User: What chemical problem does this site pose for a nanobody?

Expert: The target is an SH3 domain-containing protein from Actinomycetes, possibly just one domain of it. The site spans strands and loops, mixing aromatic rings with an acidic side chain and exposed backbone. A binder has to cover the greasy parts while giving buried polar groups a partner. Every structure and outcome here is computed, and none is measured.

User: Here are the sequences, with the nanobody numbered sequentially rather than by an antibody scheme.

Target: MVTAAAAVLVGAPTASAYGPSYCNSSTCDLSVSPSTGGIYFEMPRYTAVSMICWTDNQWYDGTNRWFKVNTVYGQGYMIANQVSNQTRVGHC

Starting nanobody: QVKLEESGGGLVQAGGSLRLSCAASGRTSSIKTVGWFRQTPGKERELVAAIKWINGEAHYADSVKGRFTISRDNAKSTVYLQMNSLKPEDTAVYYCAAQLYGSQHPYWGPGTQVTVSS

The two are predicted to dock like this:
Amino acid sequence: MVTAAAAVLVGAPTASAYGPSYCNSSTCDLSVSPSTGGIYFEMPRYTAVSMICWTDNQWYDGTNRWFKVNTVYGQGYMIANQVSNQTRVGHC
Amino acid sequence: QVKLEESGGGLVQAGGSLRLSCAASGRTSSIKTVGWFRQTPGKERELVAAIKWINGEAHYADSVKGRFTISRDNAKSTVYLQMNSLKPEDTAVYYCAAQLYGSQHPYWGPGTQVTVSS
Repeated sequence: MVTAAAAVLVGAPTASAYGPSYCNSSTCDLSVSPSTGGIYFEMPRYTAVSMICWTDNQWYDGTNRWFKVNTVYGQGYMIANQVSNQTRVGHC
Repeated sequence: QVKLEESGGGLVQAGGSLRLSCAASGRTSSIKTVGWFRQTPGKERELVAAIKWINGEAHYADSVKGRFTISRDNAKSTVYLQMNSLKPEDTAVYYCAAQLYGSQHPYWGPGTQVTVSS
């Protein structure tokens, strides 16, 4: 259920369908694959993301760890260093 | 501002093919990347393919590699998704989205339904 669209309530809280992790970088890259070549979208800082699984692939920004994530912008991959408040997930 | 409109969806038998079009209008010279997403009810939008506007470099989700091809025609400001070897699990509403240089959010089309019957 989309939180802003529920709106029987005036000023209803916008509960994020995503999280508890979030993007914490000045630019947060959402990629089609666990590589920089697949980056298609730069998400705003503090965008909530739900971590699904991890995989190691291309080194970027000091790590080779990528997370598959769900976001309001869709499902894709993020380099681990851009994700704060990480949760424990299994291997993709 | 950019406006996107998808077309080409419909009903097709498994094993068949469809070609989706995403026509862009407005400030199309500012487009950086166009992606195709799909969504079934109750699930998150899934990125299936993306293309870089300037050089045509294409990338695909594993679930569609070898079956789907994304392409562009910059003169017509249109992006295509050729979908071959379609399977019932490809049934979804397909959306195109464009990210513009300097924009913090993508512009979305209204979507087109693709239904693959067995």

What happens with K to G at position 32 in CDR1, plus Q to R at position 104 in CDR3?

Expert: This mutant ranks lower than the start, which remains the working design. Binder K32 originally forms a salt bridge with target E42, and binder Q104 rests against target P44. The mutant has no reliable predicted pose. Losing the charge pair may hurt, but the two mutations cannot be judged separately.

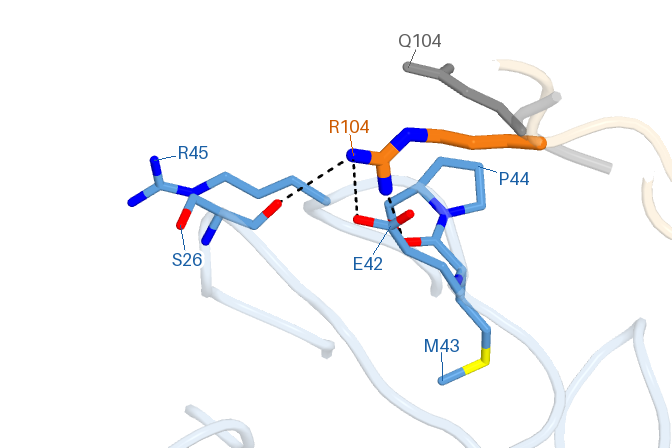
Q to R at binder position 104 near target E42, M43 and P44, with the old side chain gray, the new one orange and target residues blue. Each close-up shows one of several predicted models, with close polar atoms joined by dashes; the discussion ignores those that don't recur across predictions.

User: What about T to S at position 33 in CDR1?

Expert: The ranking is essentially unchanged, so threonine stays. Serine keeps the contact with target Y40 and adds a hydrogen bond to its backbone, while binder A97 reaches target F41. Threonine's extra methyl group seems to matter little here.

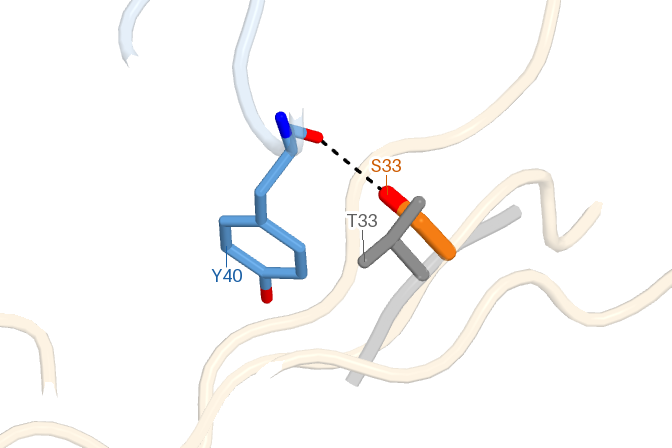
T to S at binder position 33, beside target Y40.

User: And Q to V at position 99 in CDR3?

Expert: It comes out behind in the prediction. Glutamine lies against target F41 and hydrogen-bonds to the backbone of target E42. Valine's short side chain cannot form that bond, which may be why no dependable pose emerges.

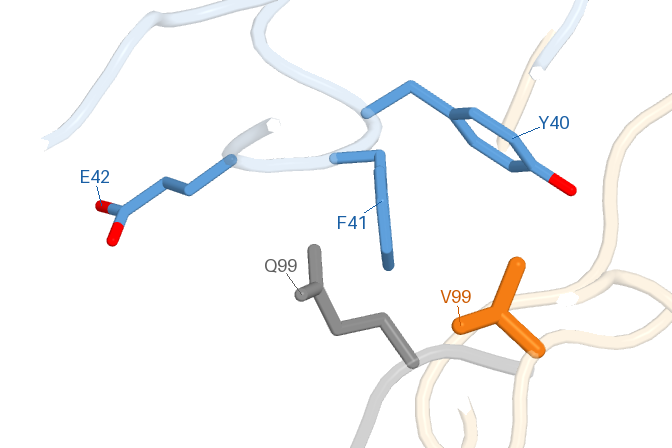
Q to V at binder position 99, near target Y40, F41 and E42.

User: How about Q to E at position 99, with P to R at position 106, also in CDR3?

Expert: The pair ranks worse, and the binder's placement is uncertain. Glutamate cannot donate a hydrogen bond as glutamine does, and it would bring negative charge near target E42. Arginine puts a charge where proline touches target F41 and Y73. Either could be responsible.

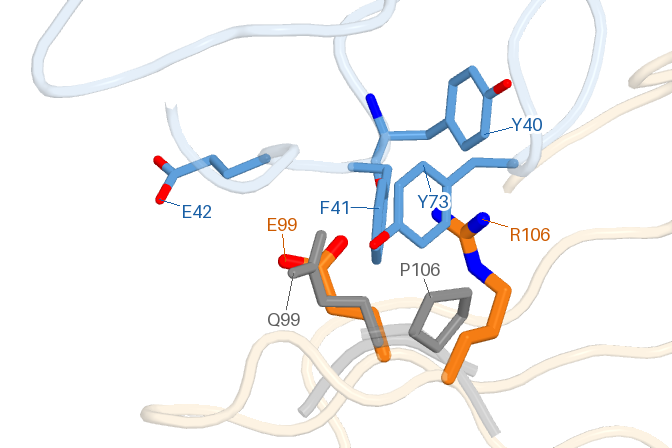
Q to E at binder position 99 and P to R at 106, with target F41, E42 and Y73.

User: What does Q to F at position 104 do?

Expert: The modelled interaction gets much stronger, and this mutant becomes the working design. Where glutamine touches only target P44, phenylalanine spreads across target T27, E42, M43 and P44. Its broad, nonpolar ring probably covers a patch that glutamine leaves largely exposed.

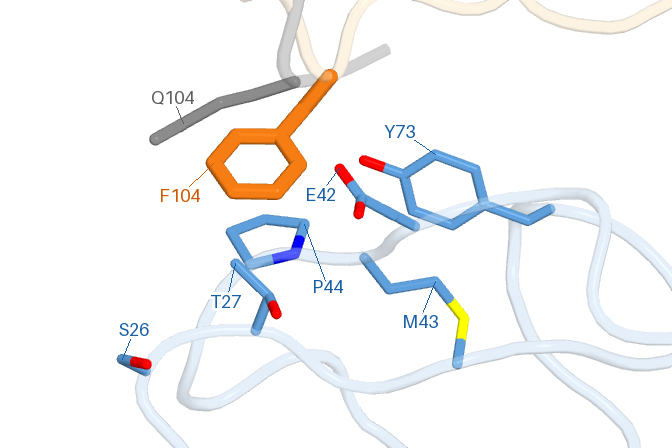
Q to F at binder position 104, among target T27, E42, M43 and P44.

User: Then T to W at position 33?

Expert: That ranks far lower than the working design. In the F104 background, threonine both touches target Y40 and bonds to its backbone. Tryptophan keeps these contacts and adds target F41, but binder framework residue L47 loses a backbone hydrogen bond with target Q75. The bulky ring may nudge the whole nanobody out of position.

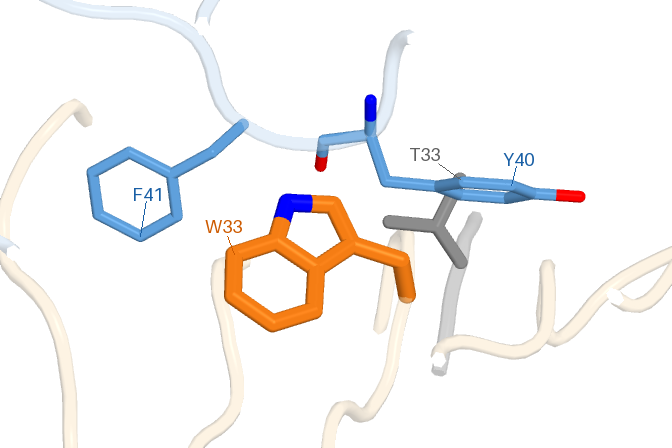
T to W at binder position 33, beside target Y40 and F41.

User: What about E to D at position 57 in CDR2?

Expert: It comes out ahead in the prediction and is carried forward alongside F104. Glutamate has no consistent target contact, and aspartate only grazes target I39, so direct contact hardly explains the gain. Elsewhere, binder T33 and L47 pick up target F41, while binder H59 gains target V32 and gives up a hydrogen bond to the target G37 backbone. The shorter side chain may let the interface settle differently.

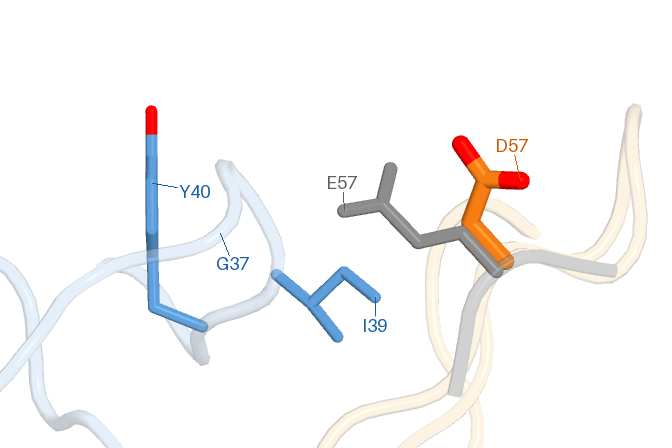
E to D at binder position 57, near target G37, I39 and Y40.

User: How do K to V at position 52 and D to A at position 57, both in CDR2, fare together?

Expert: The modelled interaction gets much weaker. Lysine lies against target I39 and aspartate brushes it, whereas neither replacement holds any lasting contact. Binder F104 also loses a backbone hydrogen bond to target Y73. The shorter side chains may leave this loop unsupported, though neither mutation can take the blame alone.

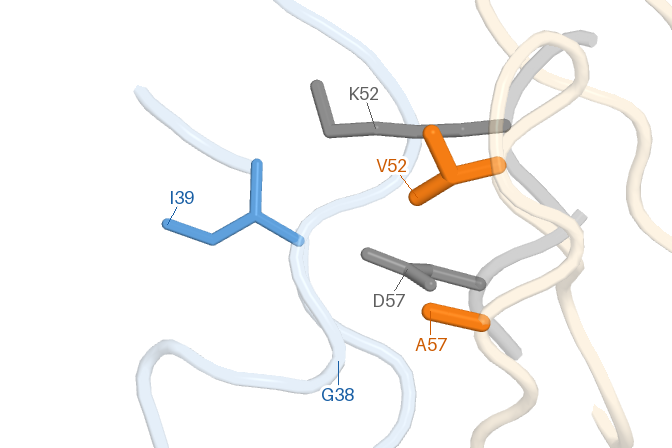
K to V at binder position 52 and D to A at 57, with target G38 and I39.

User: And Q to H at position 99?

Expert: Histidine ranks far worse. In the working design, glutamine fits against target F41 and E42 and bonds to the E42 backbone, but the mutant yields no trustworthy pose. Histidine can form hydrogen bonds too, so glutamine's reach and geometry probably matter as well as its polarity.

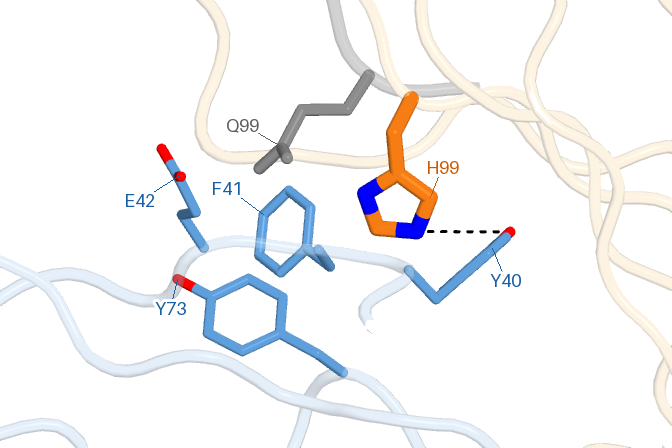
Q to H at binder position 99, near target F41, E42 and Y73.

User: What about Q to I at position 99?

Expert: It falls far behind in the prediction, again without a settled pose. Isoleucine offers a greasy surface for target F41 but no side-chain partner for the target E42 backbone. Like valine, it suggests that nonpolar contact cannot replace glutamine's amide.

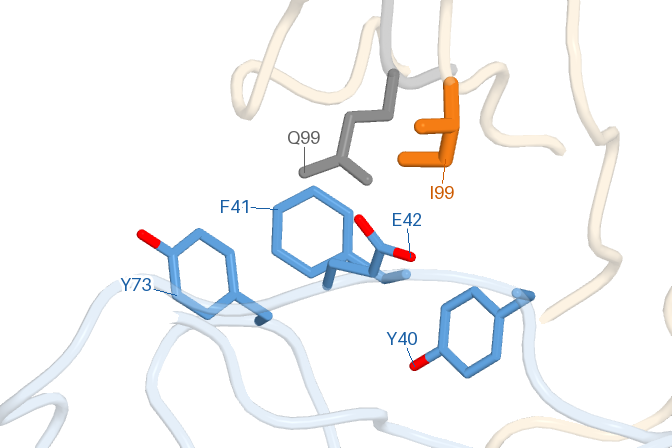
Q to I at binder position 99, near target Y40, F41 and E42.

User: And K to R at position 52?

Expert: The two rank about level, and lysine is retained. Arginine leans on target I39 just as lysine does. Both have a long hydrocarbon stem with a positive tip, which plausibly makes them interchangeable here.

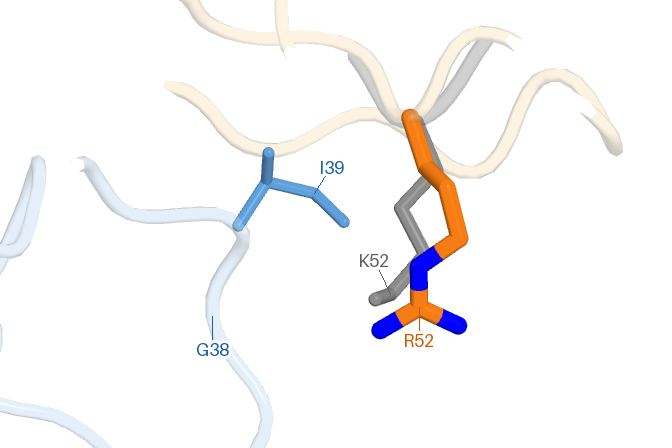
K to R at binder position 52, beside target G38 and I39.

User: What happens with F to V at position 104?

Expert: The mutant ranks lower. Valine still touches target E42 and P44, but loses target T27 and M43 and the backbone hydrogen bond to target Y73. Binder H59 also lets go of target V32, S33 and S35. New hydrogen bonds from binder R45 and H59 to the backbone of target V72 and G37, respectively, apparently do not compensate. Valine seems too small for the patch.

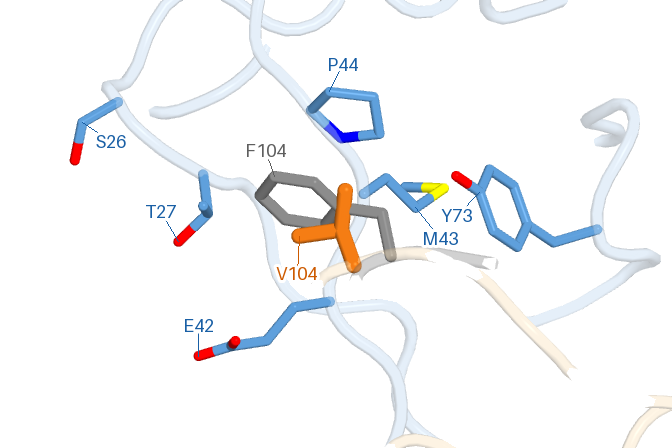
F to V at binder position 104, with target T27, E42, M43, P44 and Y73.

User: And F to G at position 104?

Expert: Glycine comes out far behind in the prediction, with no credible pose. It removes the ring covering target T27 and E42 through P44, and may also make CDR3 floppier.

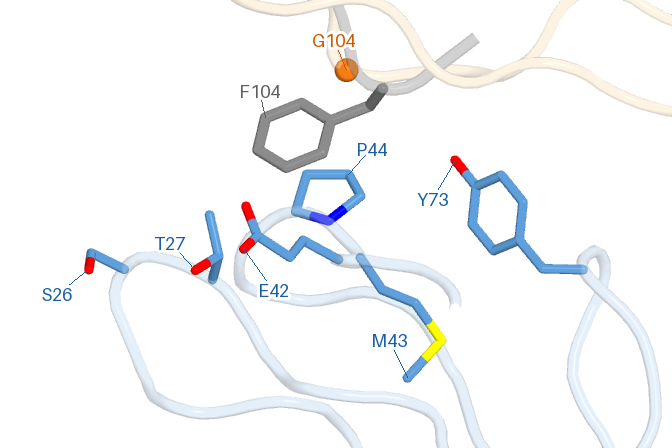
F to G at binder position 104, near target T27, M43 and P44.

User: What about F to H at position 104?

Expert: The modelled interaction weakens sharply. Histidine keeps target E42, M43 and P44 and the backbone bond to target Y73, losing target T27, while binder H59 loses target V32. These modest changes do not fully explain the drop. Since valine fares less badly with fewer contacts at this position, hydrophobic character probably counts for more than simply having a ring.

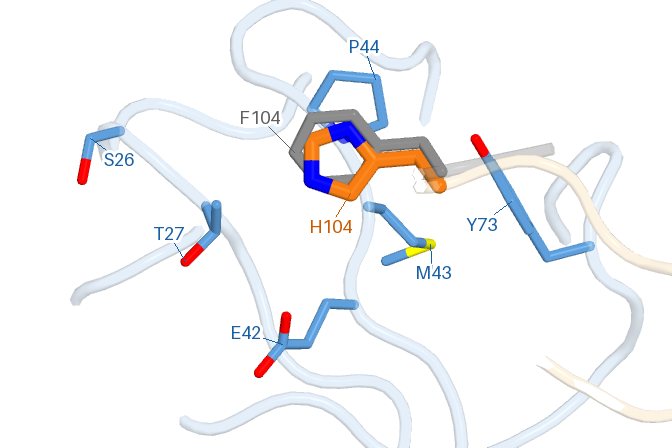
F to H at binder position 104, with target T27, E42, M43, P44 and Y73.

User: And F to R at position 104?

Expert: Arginine ranks much worse. The backbone bond to target Y73 survives, but all of phenylalanine's side-chain packing disappears. Binder F37 gains target Y73, and binder H59 loses its hydrogen bond to target S35. A flexible, charged side chain appears ill suited to this patch, even with target E42 nearby.

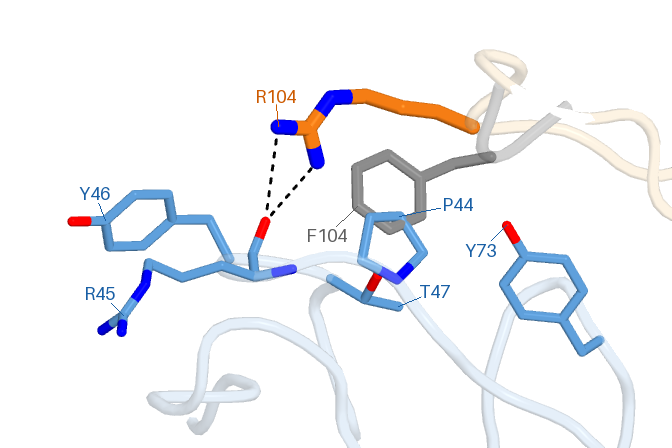
F to R at binder position 104, with the old binder overlaid on the new pose, near target P44, R45, Y46 and Y73.

User: How about T to I at position 33, with P to L at position 106?

Expert: This mutant ranks higher and becomes the working design. By now threonine touches only target F41, whereas isoleucine reaches target I39, Y40 and F41. Leucine keeps proline's contact with target Y73 and adds F41. Binder H59 gains packing against target S35, and binder A97 loses target F41. Both mutations add nonpolar surface beside aromatic rings, a plausible benefit, but their shares are unknown.

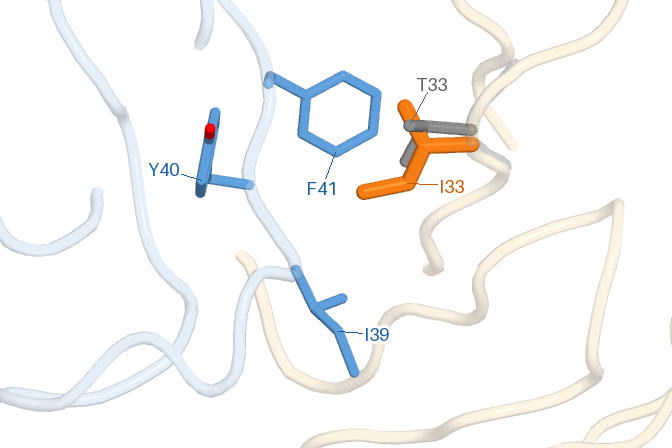
T to I at binder position 33, beside target I39, Y40 and F41.

User: Which design is best overall?

Expert: The one carrying I33, D57, F104 and L106. It ranks far better than the start, and its interface is predicted with confidence.

Final nanobody: QVKLEESGGGLVQAGGSLRLSCAASGRTSSIKIVGWFRQTPGKERELVAAIKWINGDAHYADSVKGRFTISRDNAKSTVYLQMNSLKPEDTAVYYCAAQLYGSFHLYWGPGTQVTVSS

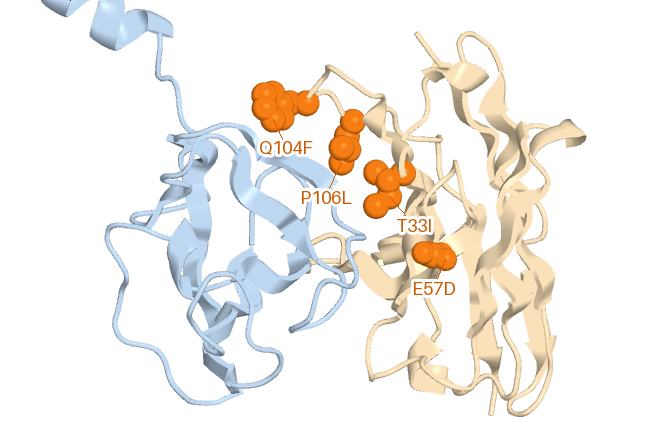
The final complex, with the target pale blue, the binder pale orange and side chains that differ from the start as orange spheres.

User: So what does this target want from a binder?

Expert: The predictions favor a large hydrophobic ring at binder position 104, over target T27 and E42 through P44, and glutamine at 99, bonding to the target E42 backbone. As a pair, medium-sized aliphatic side chains at 33 and 106 suit the surface around target F41. Position 52 accepts lysine or arginine against target I39, and aspartate is preferred to glutamate at 57.

The modelled interface also rests on binder K32 pairing with target E42, and binder H59 bonding to target S33, S35 and T36. From the framework, F37 and L47 meet target F41, E44 bonds to target Y18, and R45 and L47 pair backbones with target Q75. None of these positions is tested alone.

The predictions disfavor small, polar or charged side chains at 104, every tested replacement of Q99, tryptophan's bulk at 33, and shortening 52 and 57 together.